Designing a nanobody against an avidin family protein

Target sequence: MSIYVSTSSAHVVLERWSIREAGNGQRHFVGFSILDCDGRVSTPIRSFDPVARTGTTASGSTYQLVGRAGHDKDAEYVWSHAAKAWNIETWKDVTQDLVPDWRQGLAVDKPVQDD

Starting nanobody (the binder), numbered sequentially rather than by an antibody scheme: DVQLVESGGGLVQAGGSLRLSCAASGFTFSDYSMYWGRQAPGKGREWVSGISSDGGRAAYASSVKGRFTISRDNAKNTLYLQMNNLKPEDTALYYCVKKDPYGPPFSDFKLELDYWGQGTQVTVSS

A model of the two together, with the target as the first chain:
């Protein structure tokens, strides 16, 4: 789980995810956090492996993107607030540029899940 | 303005079932993920379960997975928790929870600021 975001809060698993680039060039993971059951917007991406669909972010969290890329209503709600708080006035979706096979779900990996 | 009113608690024997309801008002219920939390005597608050705004995704604490089912009816602005195979350790005050987005500096933006209802008592006797 959990809101027991305790130890598992350092590892985030997103579905219906996208990657968005702010006007300042910083990129963010956006999606529905399976373990937290809420929308999630990462701090700026530091590294990203588009084959494994894993990454690290400025906060030190690790991210695993599962399923195909998409749009998530709960994540959009959180994004709108994050954009205001971080003064992101313009942004673009760079998912297709970074993950050309975004329409395919990651079929072979087992997501980390709460017991 | 925001109101969360829990009901359906009571005294039940171990192995029994209860269904909790939460009537929500003062906000657009269908735009929000919703959660159940609980607080056992002498303990801190514990997250129990969450459900996405459209009801399509649910998550559970490991202690209740397989026994509890969260659901929502957006037309009635109501959140539910079906509790089966209840155990004495499930005894707690159960709360309906609404969260708002927040991102402190250098942290991910997520739902964090909590609004909790007044709670409904569940007591499980052995």
């Amino acid at each position: 789980m959990s809101i027991y975001v305790s130890t598992s809060s350092a590892h985030v698993v997103l579905e219906r995810w996208s990657i968005r680039e702010a006007g300042n060039g910083q990129r963010h993971f956006v999606g529905f956090s399976i373990l937290d059951c809420d929308g999630r917007v990462s701090t700026p991406i530091r590294s990203f492996d588009p084959v494994a669909r894993t990454g690290t972010t400025a906060s030190g969290s690790t991210y695993q993107l599962v399923g195909r890329a998409g749009h998530d209503k709960d994540a959009e709600y959180v994004w709108s607030h994050a954009a205001k708080a971080w003064n992101i006035e313009t942004w673009k979706d760079v998912t297709q540029d970074l993950v050309p096979d975004w329409r395919q779900g990651l079929a072979v990996d087992k997501p980390v899940q709460d017991d | 303005d925001v109101q969360l009113v829990e009901s359906g608690g009571g005294l039940v024997q171990a192995g029994g079932s209860l269904r909790l309801s939460c009537a929500a008002s003062g906000f657009t219920f269908s735009d929000y993920s919703m959660y159940w939390g609980r607080q056992a005597p002498g303990k801190g608050r514990e997250w129990v379960s969450g459900i996405s705004s459209d009801g399509g995704r649910a998550a559970y604490a490991s202690s209740v997975k397989g026994r509890f089912t969260i659901s929502r009816d957006n037309a009635k602005n109501t959140l539910y928790l079906q509790m089966n195979n209840l155990k004495p350790e499930d005894t707690a005050l159960y709360y309906c929870v609404k969260k708002d987005p927040y991102g402190p500096p250098f942290s991910d933006f997520k739902l964090e600021l909590d609004y909790w209802g007044q709670g409904t008592q569940v007591t499980v006797s052995s």

All structures and binding effects here are computed from modelled interfaces, not measured.

Q: In trial 1, is the binder variant with F106→G and D114→A worth pursuing? Both sit in CDR3, where F106 only grazes target T43 and S59, and D114 has no lasting contact.

A: Yes, it is predicted to bind better, and it becomes the reference, the design that new trials build on. Contacts stay much the same, so they do not explain the gain. Glycine may let the loop settle more comfortably, but the mutations are not separated here.

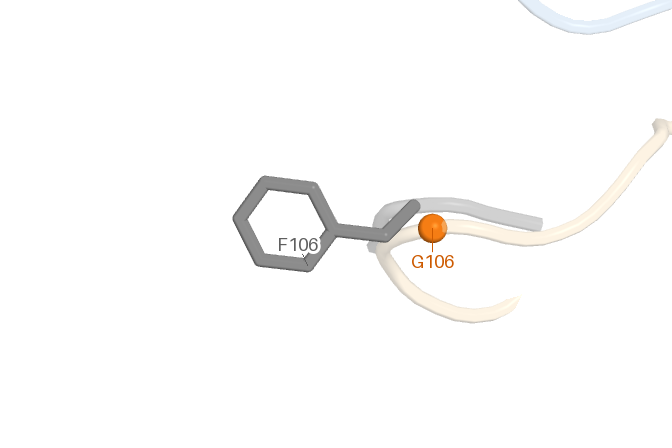
F106→G, with the old side chain gray, the new residue orange and no target residue (blue in close-ups) near enough to draw. The close-ups each come from a single predicted structure, whose polar contacts are dashed; the description keeps to bonds found in a majority of the models.

Q: What is the verdict on trial 2, R57→A, V97→P and K110→N? In CDR2, R57 forms a salt bridge with target E15 and rests against F32. In CDR3, V97 makes no steady contact, while K110 lies along target R40.

A: Strongly unfavorable: predicted binding is much weaker, and the model cannot place the binder reliably. Losing the salt bridge or distorting the loop's base with proline could each contribute.

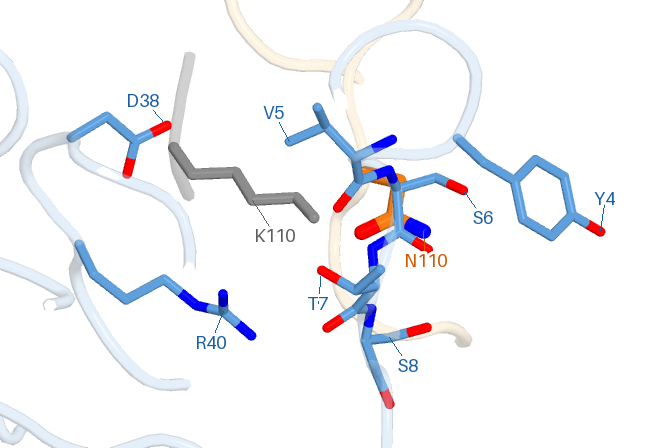
K110→N, laid onto the earlier design's pose, with target S6, T7, D38 and R40.

Q: Does trial 3, K99→H, help or hurt? This CDR3 lysine has no regular partner on the target.

A: It hurts predicted binding. H99 brushes target D38, and binder D108 gains a hydrogen bond to target S59. Lysine's positive charge may suit the nearby acidic D38 better than a mostly neutral histidine does.

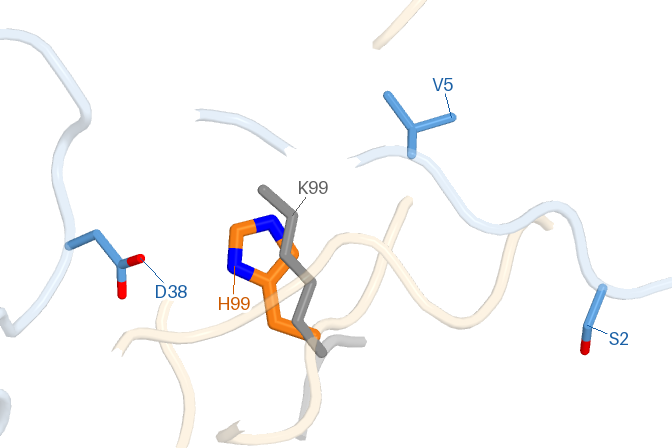
K99→H, with target S2, V5 and D38.

Q: Is trial 4, K110→G, worth pursuing? K110 lies against target R40, although both are positively charged.

A: No, it is expected to bind worse. G110 only skims target G39 and V78. Binder S33 and P101 pick up contacts, but binder L111 loses its backbone hydrogen bond to target D38 and its contact with V78. The lysine's packing and support of the loop probably outweigh any charge repulsion.

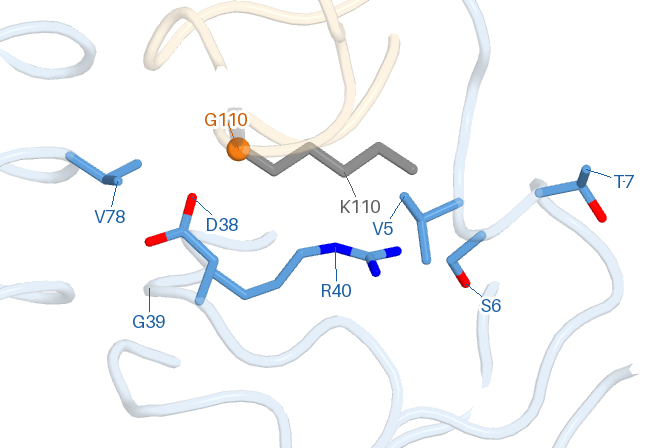
K110→G, with target D38, G39, R40 and V78.

Q: What is the verdict on trial 5, F109→L? This CDR3 residue makes a backbone-to-backbone hydrogen bond with target V41, and its ring nestles among the helical residues V78, H81, A82, A85 and W86.

A: Strongly unfavorable, with much weaker binding predicted. Leucine keeps the backbone bond but no longer reaches target A85, and binder D31 loses touch with target Y77. A smaller, branched side chain probably fills this largely hydrophobic site less well than a flat ring.

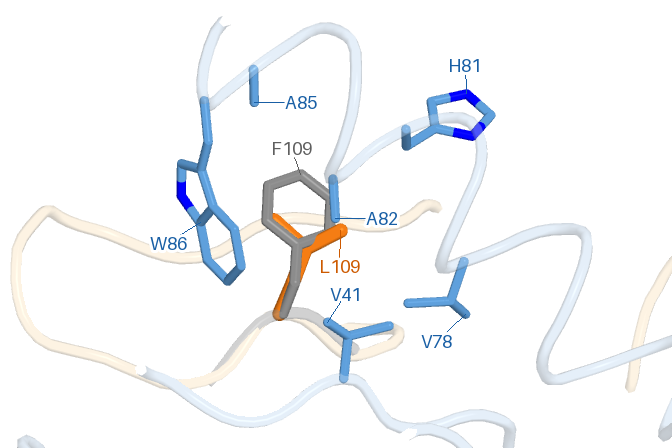
F109→L, with target V41, V78, H81, A82, A85 and W86.

Q: Does trial 6, F109→W, help or hurt? It replaces the same ring, bedded against the target from V78 to W86.

A: It helps predicted binding and becomes the reference. W109 keeps the bond to target V41 and the contacts with H81, A82, A85 and W86, though not V78. Binder K110 gains a hydrogen bond to target S6. Given the leucine result, the site appears to favor a broad aromatic surface.

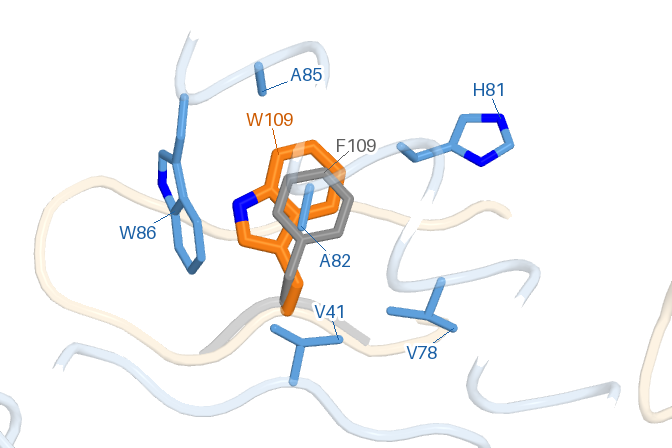
F109→W, with target V41, V78, H81, A82, A85 and W86.

Q: Is trial 7, A58→V, K110→T and A114→M, worth pursuing? A58 in CDR2 grazes target C37. K110 lies along target R40 and hydrogen-bonds to S6 and the T7 backbone, while A114 touches target Y4.

A: No, it is predicted to bind far worse. V58 still only grazes target C37, T110 bonds to D38 and the G39 backbone, and M114 engages Y4 and S6. Yet binder L111 again loses its backbone bond to target D38. The new contacts may come at the cost of a well-seated CDR3, though no single mutation can be blamed.

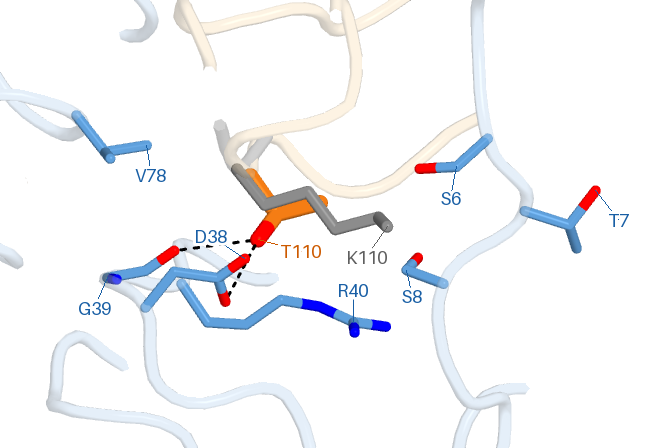
K110→T, with target S6, T7, D38, G39 and R40.

Q: What is the verdict on trial 8, S53→H and R57→N? In CDR2, S53 hydrogen-bonds to target D74 through both backbone and side chain. R57 pairs with target E15 and rests on F32.

A: Strongly unfavorable: modelled binding is much weaker. H53 leans on target K73 instead of bonding to D74, and N57 keeps F32 but loses the salt bridge. Binder S30 and Y32 also lose their hydrogen bonds to target K73 and Y77. Removing these polar anchors together probably loosens CDR1 as well as CDR2.

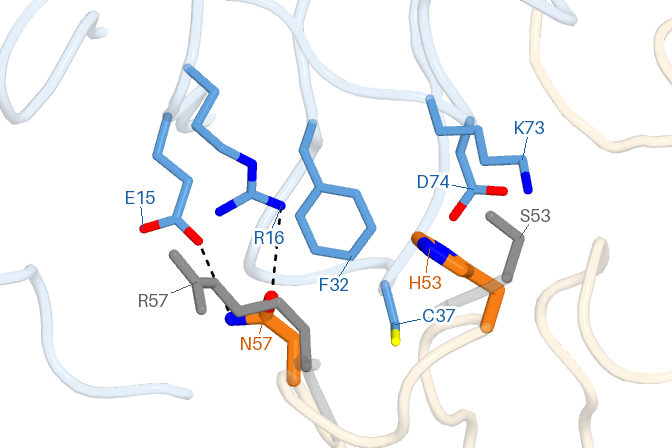
S53→H and R57→N, with target E15, F32, K73 and D74.

Q: Does trial 9, Y32→R, I51→L and Y115→H, help or hurt? Y32 in CDR1 lies against target Y77 and hydrogen-bonds to it. I51 in CDR2 and Y115 in CDR3 only brush target C37 and S2, respectively.

A: It helps predicted binding, and all three mutations enter the reference. R32 keeps both interactions with target Y77, L51 still brushes C37, and H115 has no steady contact. Binder S33 adds hydrogen bonds to target D74 and the C37 backbone, and binder L111 reaches Y77, while the bond from binder K110 to target S6 disappears. A better-seated CDR1 may explain the gain, but the credit belongs to the set.

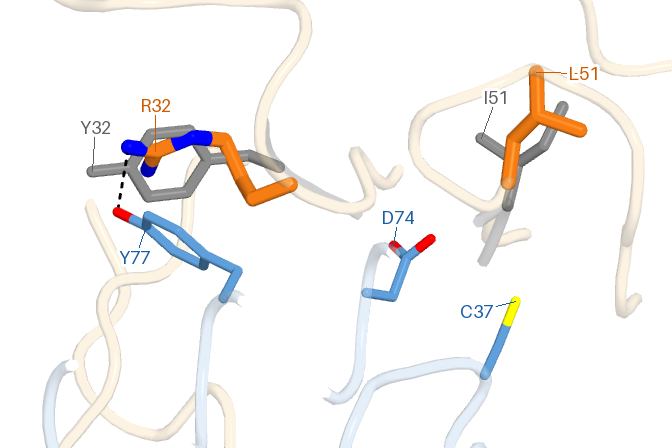
Y32→R and I51→L, with target C37, D74 and Y77.

Q: Is trial 10, G106→Y, S107→G and L111→K, worth pursuing? G106 and S107 hover near target T43 and S59. L111 touches target Y77 and D38, and its backbone bonds to D38.

A: No, binding is predicted to be far weaker. Positions 106 and 107 remain peripheral, and K111 keeps the backbone bond, trades target Y77 for V78 and forms a salt bridge with D74. The cost of tucking a charge into the interface, or of moving the loop's glycine, may outweigh that bridge.

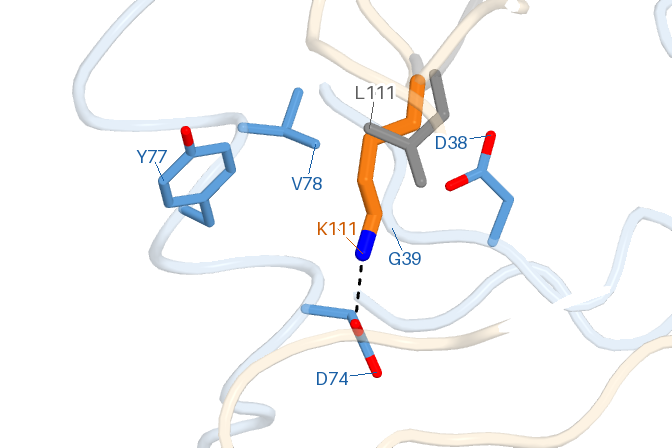
L111→K, with target D38, D74, Y77 and V78.

Q: What is the verdict on trial 11, S52→A, R57→K and G106→F? S52 and R57 both rest on target F32, and R57 pairs with E15 despite the positive R16 nearby. G106 has little contact.

A: Strongly unfavorable, with a large predicted loss. A52 and K57 keep target F32, K57 keeps the salt bridge, and F106 remains peripheral. Elsewhere, salt bridges appear, while binder S33 and L111 lose hydrogen bonds to target C37 and D38. The mutated residues' own contacts do not explain the drop, though glycine 106 is again missing.

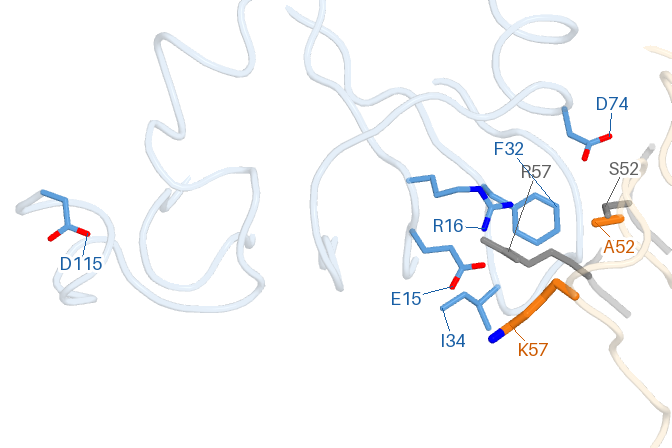
S52→A and R57→K, with target E15, R16 and F32.

Q: Does trial 12, R32→A, help or hurt? Binder R32 lies against target Y77 and hydrogen-bonds to it.

A: It hurts predicted binding. A32 makes no lasting contact, binder D31 shifts from target Y77 to K73, and binder S33 loses the bonds it gained in trial 9. A long side chain that can hydrogen-bond to target Y77 probably steadies this stretch of CDR1.

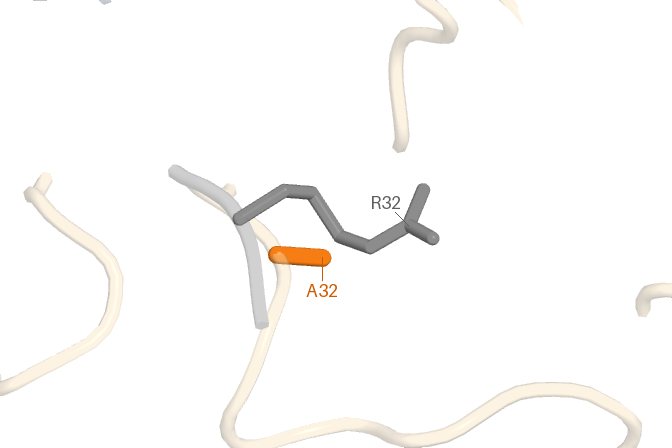
R32→A, with the old binder laid onto the new pose and no target residue near enough to draw.

Q: Is trial 13, G106→L, worth pursuing? The glycine makes only glancing contact with target T43 and S59.

A: No, it is expected to bind far worse. Leucine touches the target just as lightly, while the distant binder D31 and S33 lose contacts with target Y77 and C37. This lone mutation suggests that CDR3 needs glycine's backbone freedom or small size, which also fits trials 1, 10 and 11.

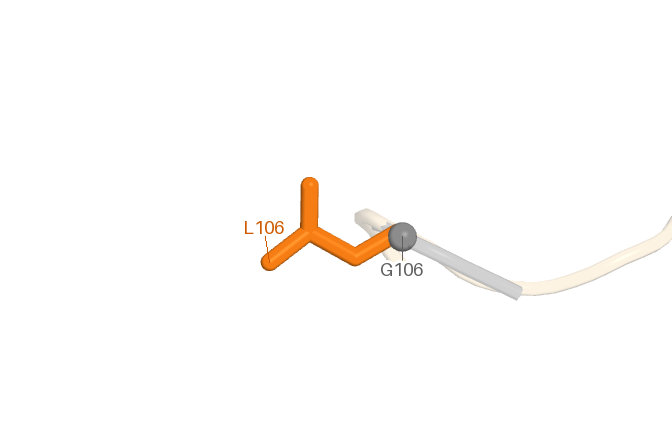
G106→L, with no target residue near enough to draw.

Q: What is the verdict on trial 14, R32→I, S53→M and R57→W? The old residues hydrogen-bond to target Y77, hydrogen-bond to D74 and pair with E15, respectively.

A: Strongly unfavorable: computed binding is much weaker. I32 touches target Y77, M53 lies against K73 and D74 with its backbone bond intact, and W57 covers E15, F32 and I34. The side-chain hydrogen bonds and the salt bridge are gone, however. Hydrophobic bulk seems a poor substitute beside these polar groups.

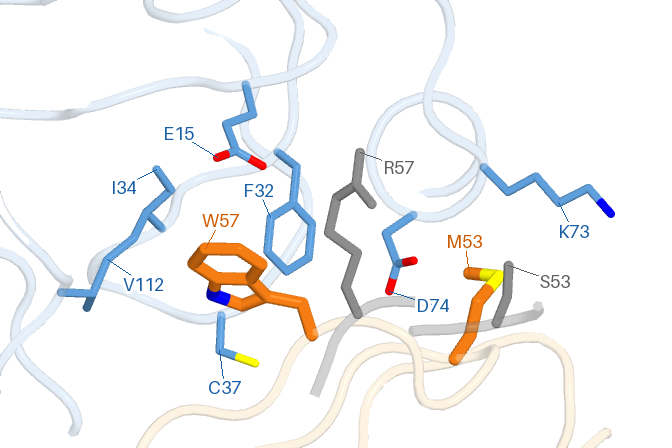
S53→M and R57→W, with target E15, F32, I34, K73 and D74.

Q: Does trial 15, S52→T, S53→L and S107→T, help or hurt? S52 touches target F32, S53 bonds to D74, and S107 skims T43, S59 and W86.

A: It hurts predicted binding greatly, and the binder shifts on the target. The threonines keep the serines' contacts, but L53 loses target D74 and only brushes K73. Binder R32 trades its hydrogen bond to target Y77 for one to the K73 backbone. Losing the D74 anchor is a plausible cause, though it is not tested alone.

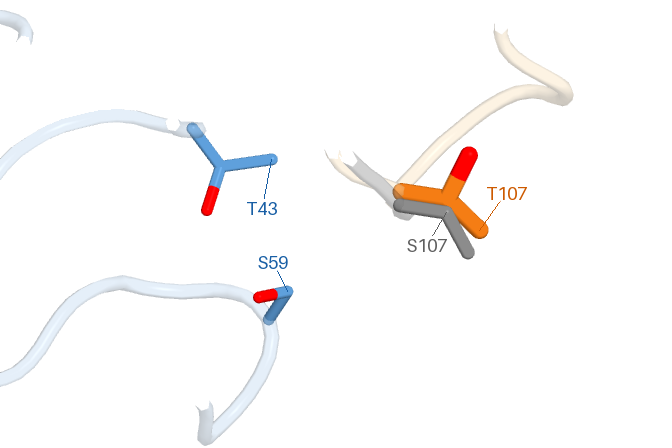
S107→T, with target T43 and S59.

Q: Is trial 16, W109→F and K110→H, worth pursuing? W109 sits against target H81, A82, A85 and W86, and K110 lies along R40.

A: No, it is predicted to bind far worse. F109 keeps the same partners, and H110 touches target S6 and R40 and hydrogen-bonds to D38. Trial 6 suggests that the smaller ring accounts for some of the loss, and replacing the lysine may add to it.

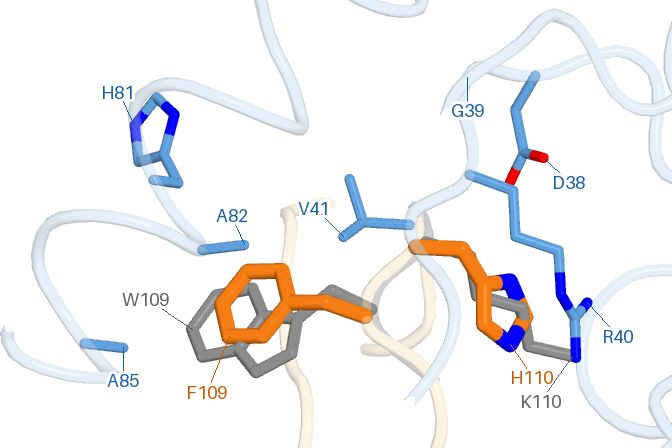
W109→F and K110→H, with target D38, R40, V41, H81, A82 and A85.

Q: What is the verdict on trial 17, S30→A and S53→T? The backbone of S30 in CDR1 hydrogen-bonds to target K73, and S53 bonds to D74.

A: Strongly unfavorable, with much weaker binding expected. A30 loses its contact, and T53 hardly reaches target D74 despite keeping a hydroxyl. Threonine's extra methyl may spoil a close fit, though the change at 30 could also matter.

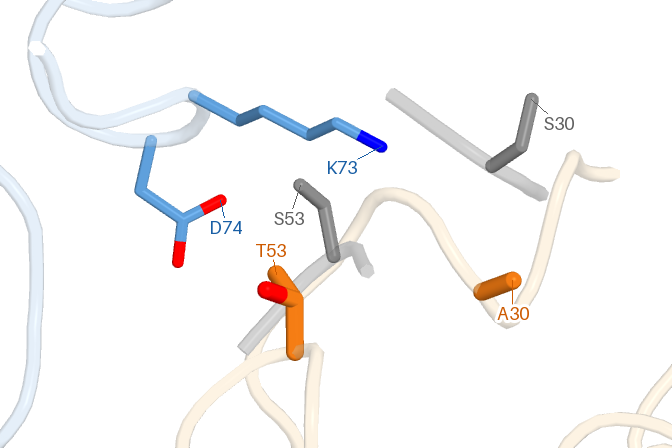
S30→A and S53→T, with target K73 and D74.

Q: Does trial 18, Y35→F, L51→I and S53→E, help or hurt? Y35 in CDR1 hydrogen-bonds to the backbone of target C37, L51 grazes that residue, and S53 bonds to D74.

A: It hurts predicted binding. F35 touches target C37 but has no hydroxyl to bond with, I51 still grazes it, and E53 puts a negative charge near target D72 and D74. Binder D31 and R32 turn toward target K73. Lost hydrogen bonds and charge repulsion are both plausible causes.

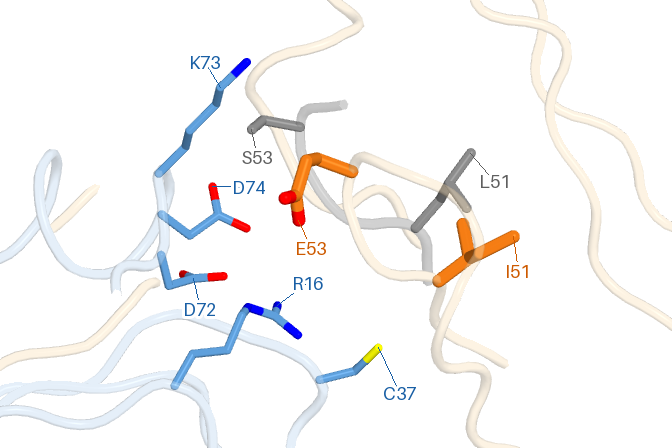
L51→I and S53→E, with target C37, D72, K73 and D74.

The best design overall is the reference from trial 9, carrying Y32→R, I51→L, F106→G, F109→W, D114→A and Y115→H. It is predicted to bind far better than the starting nanobody, and its interface is modelled with confidence.

Final sequence: DVQLVESGGGLVQAGGSLRLSCAASGFTFSDRSMYWGRQAPGKGREWVSGLSSDGGRAAYASSVKGRFTISRDNAKNTLYLQMNNLKPEDTALYYCVKKDPYGPPGSDWKLELAHWGQGTQVTVSS

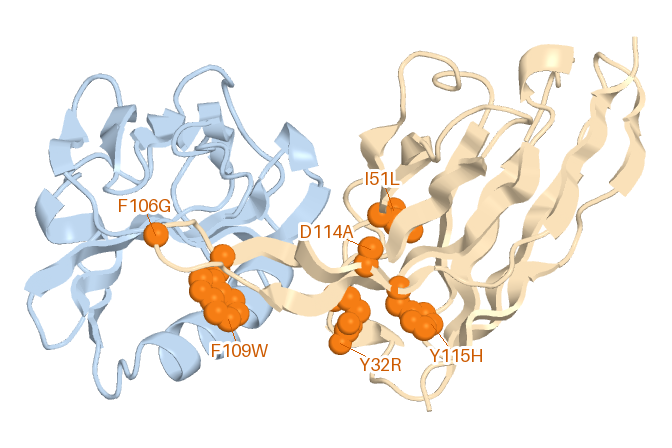
The final complex, with the target pale blue, the binder pale orange and side chains that differ from the start as orange spheres.

Against this target, the predictions favor a large aromatic residue at binder position 109, ideally tryptophan, set against target H81, A82, A85 and W86 with its backbone bonded to V41. Nearby, they favor glycine at 106, lysine at 99 and 110, and a long, hydrogen-bonding side chain at 32 for target Y77. Binder D108, never mutated, pairs with target R40 and bonds to Y63 and the T43 backbone.

With less certainty, since these positions change only alongside others, the predictions favor serine at 53 for target D74, arginine at 57 for E15 and F32, tyrosine at 35 for the C37 backbone, and leucine at 111 against D38 and Y77. They argue against shrinking 109, adding bulk at 106, replacing polar anchors with hydrophobic side chains, or placing an acid near target D72 and D74. Extra contacts alone are no guarantee of stronger predicted binding.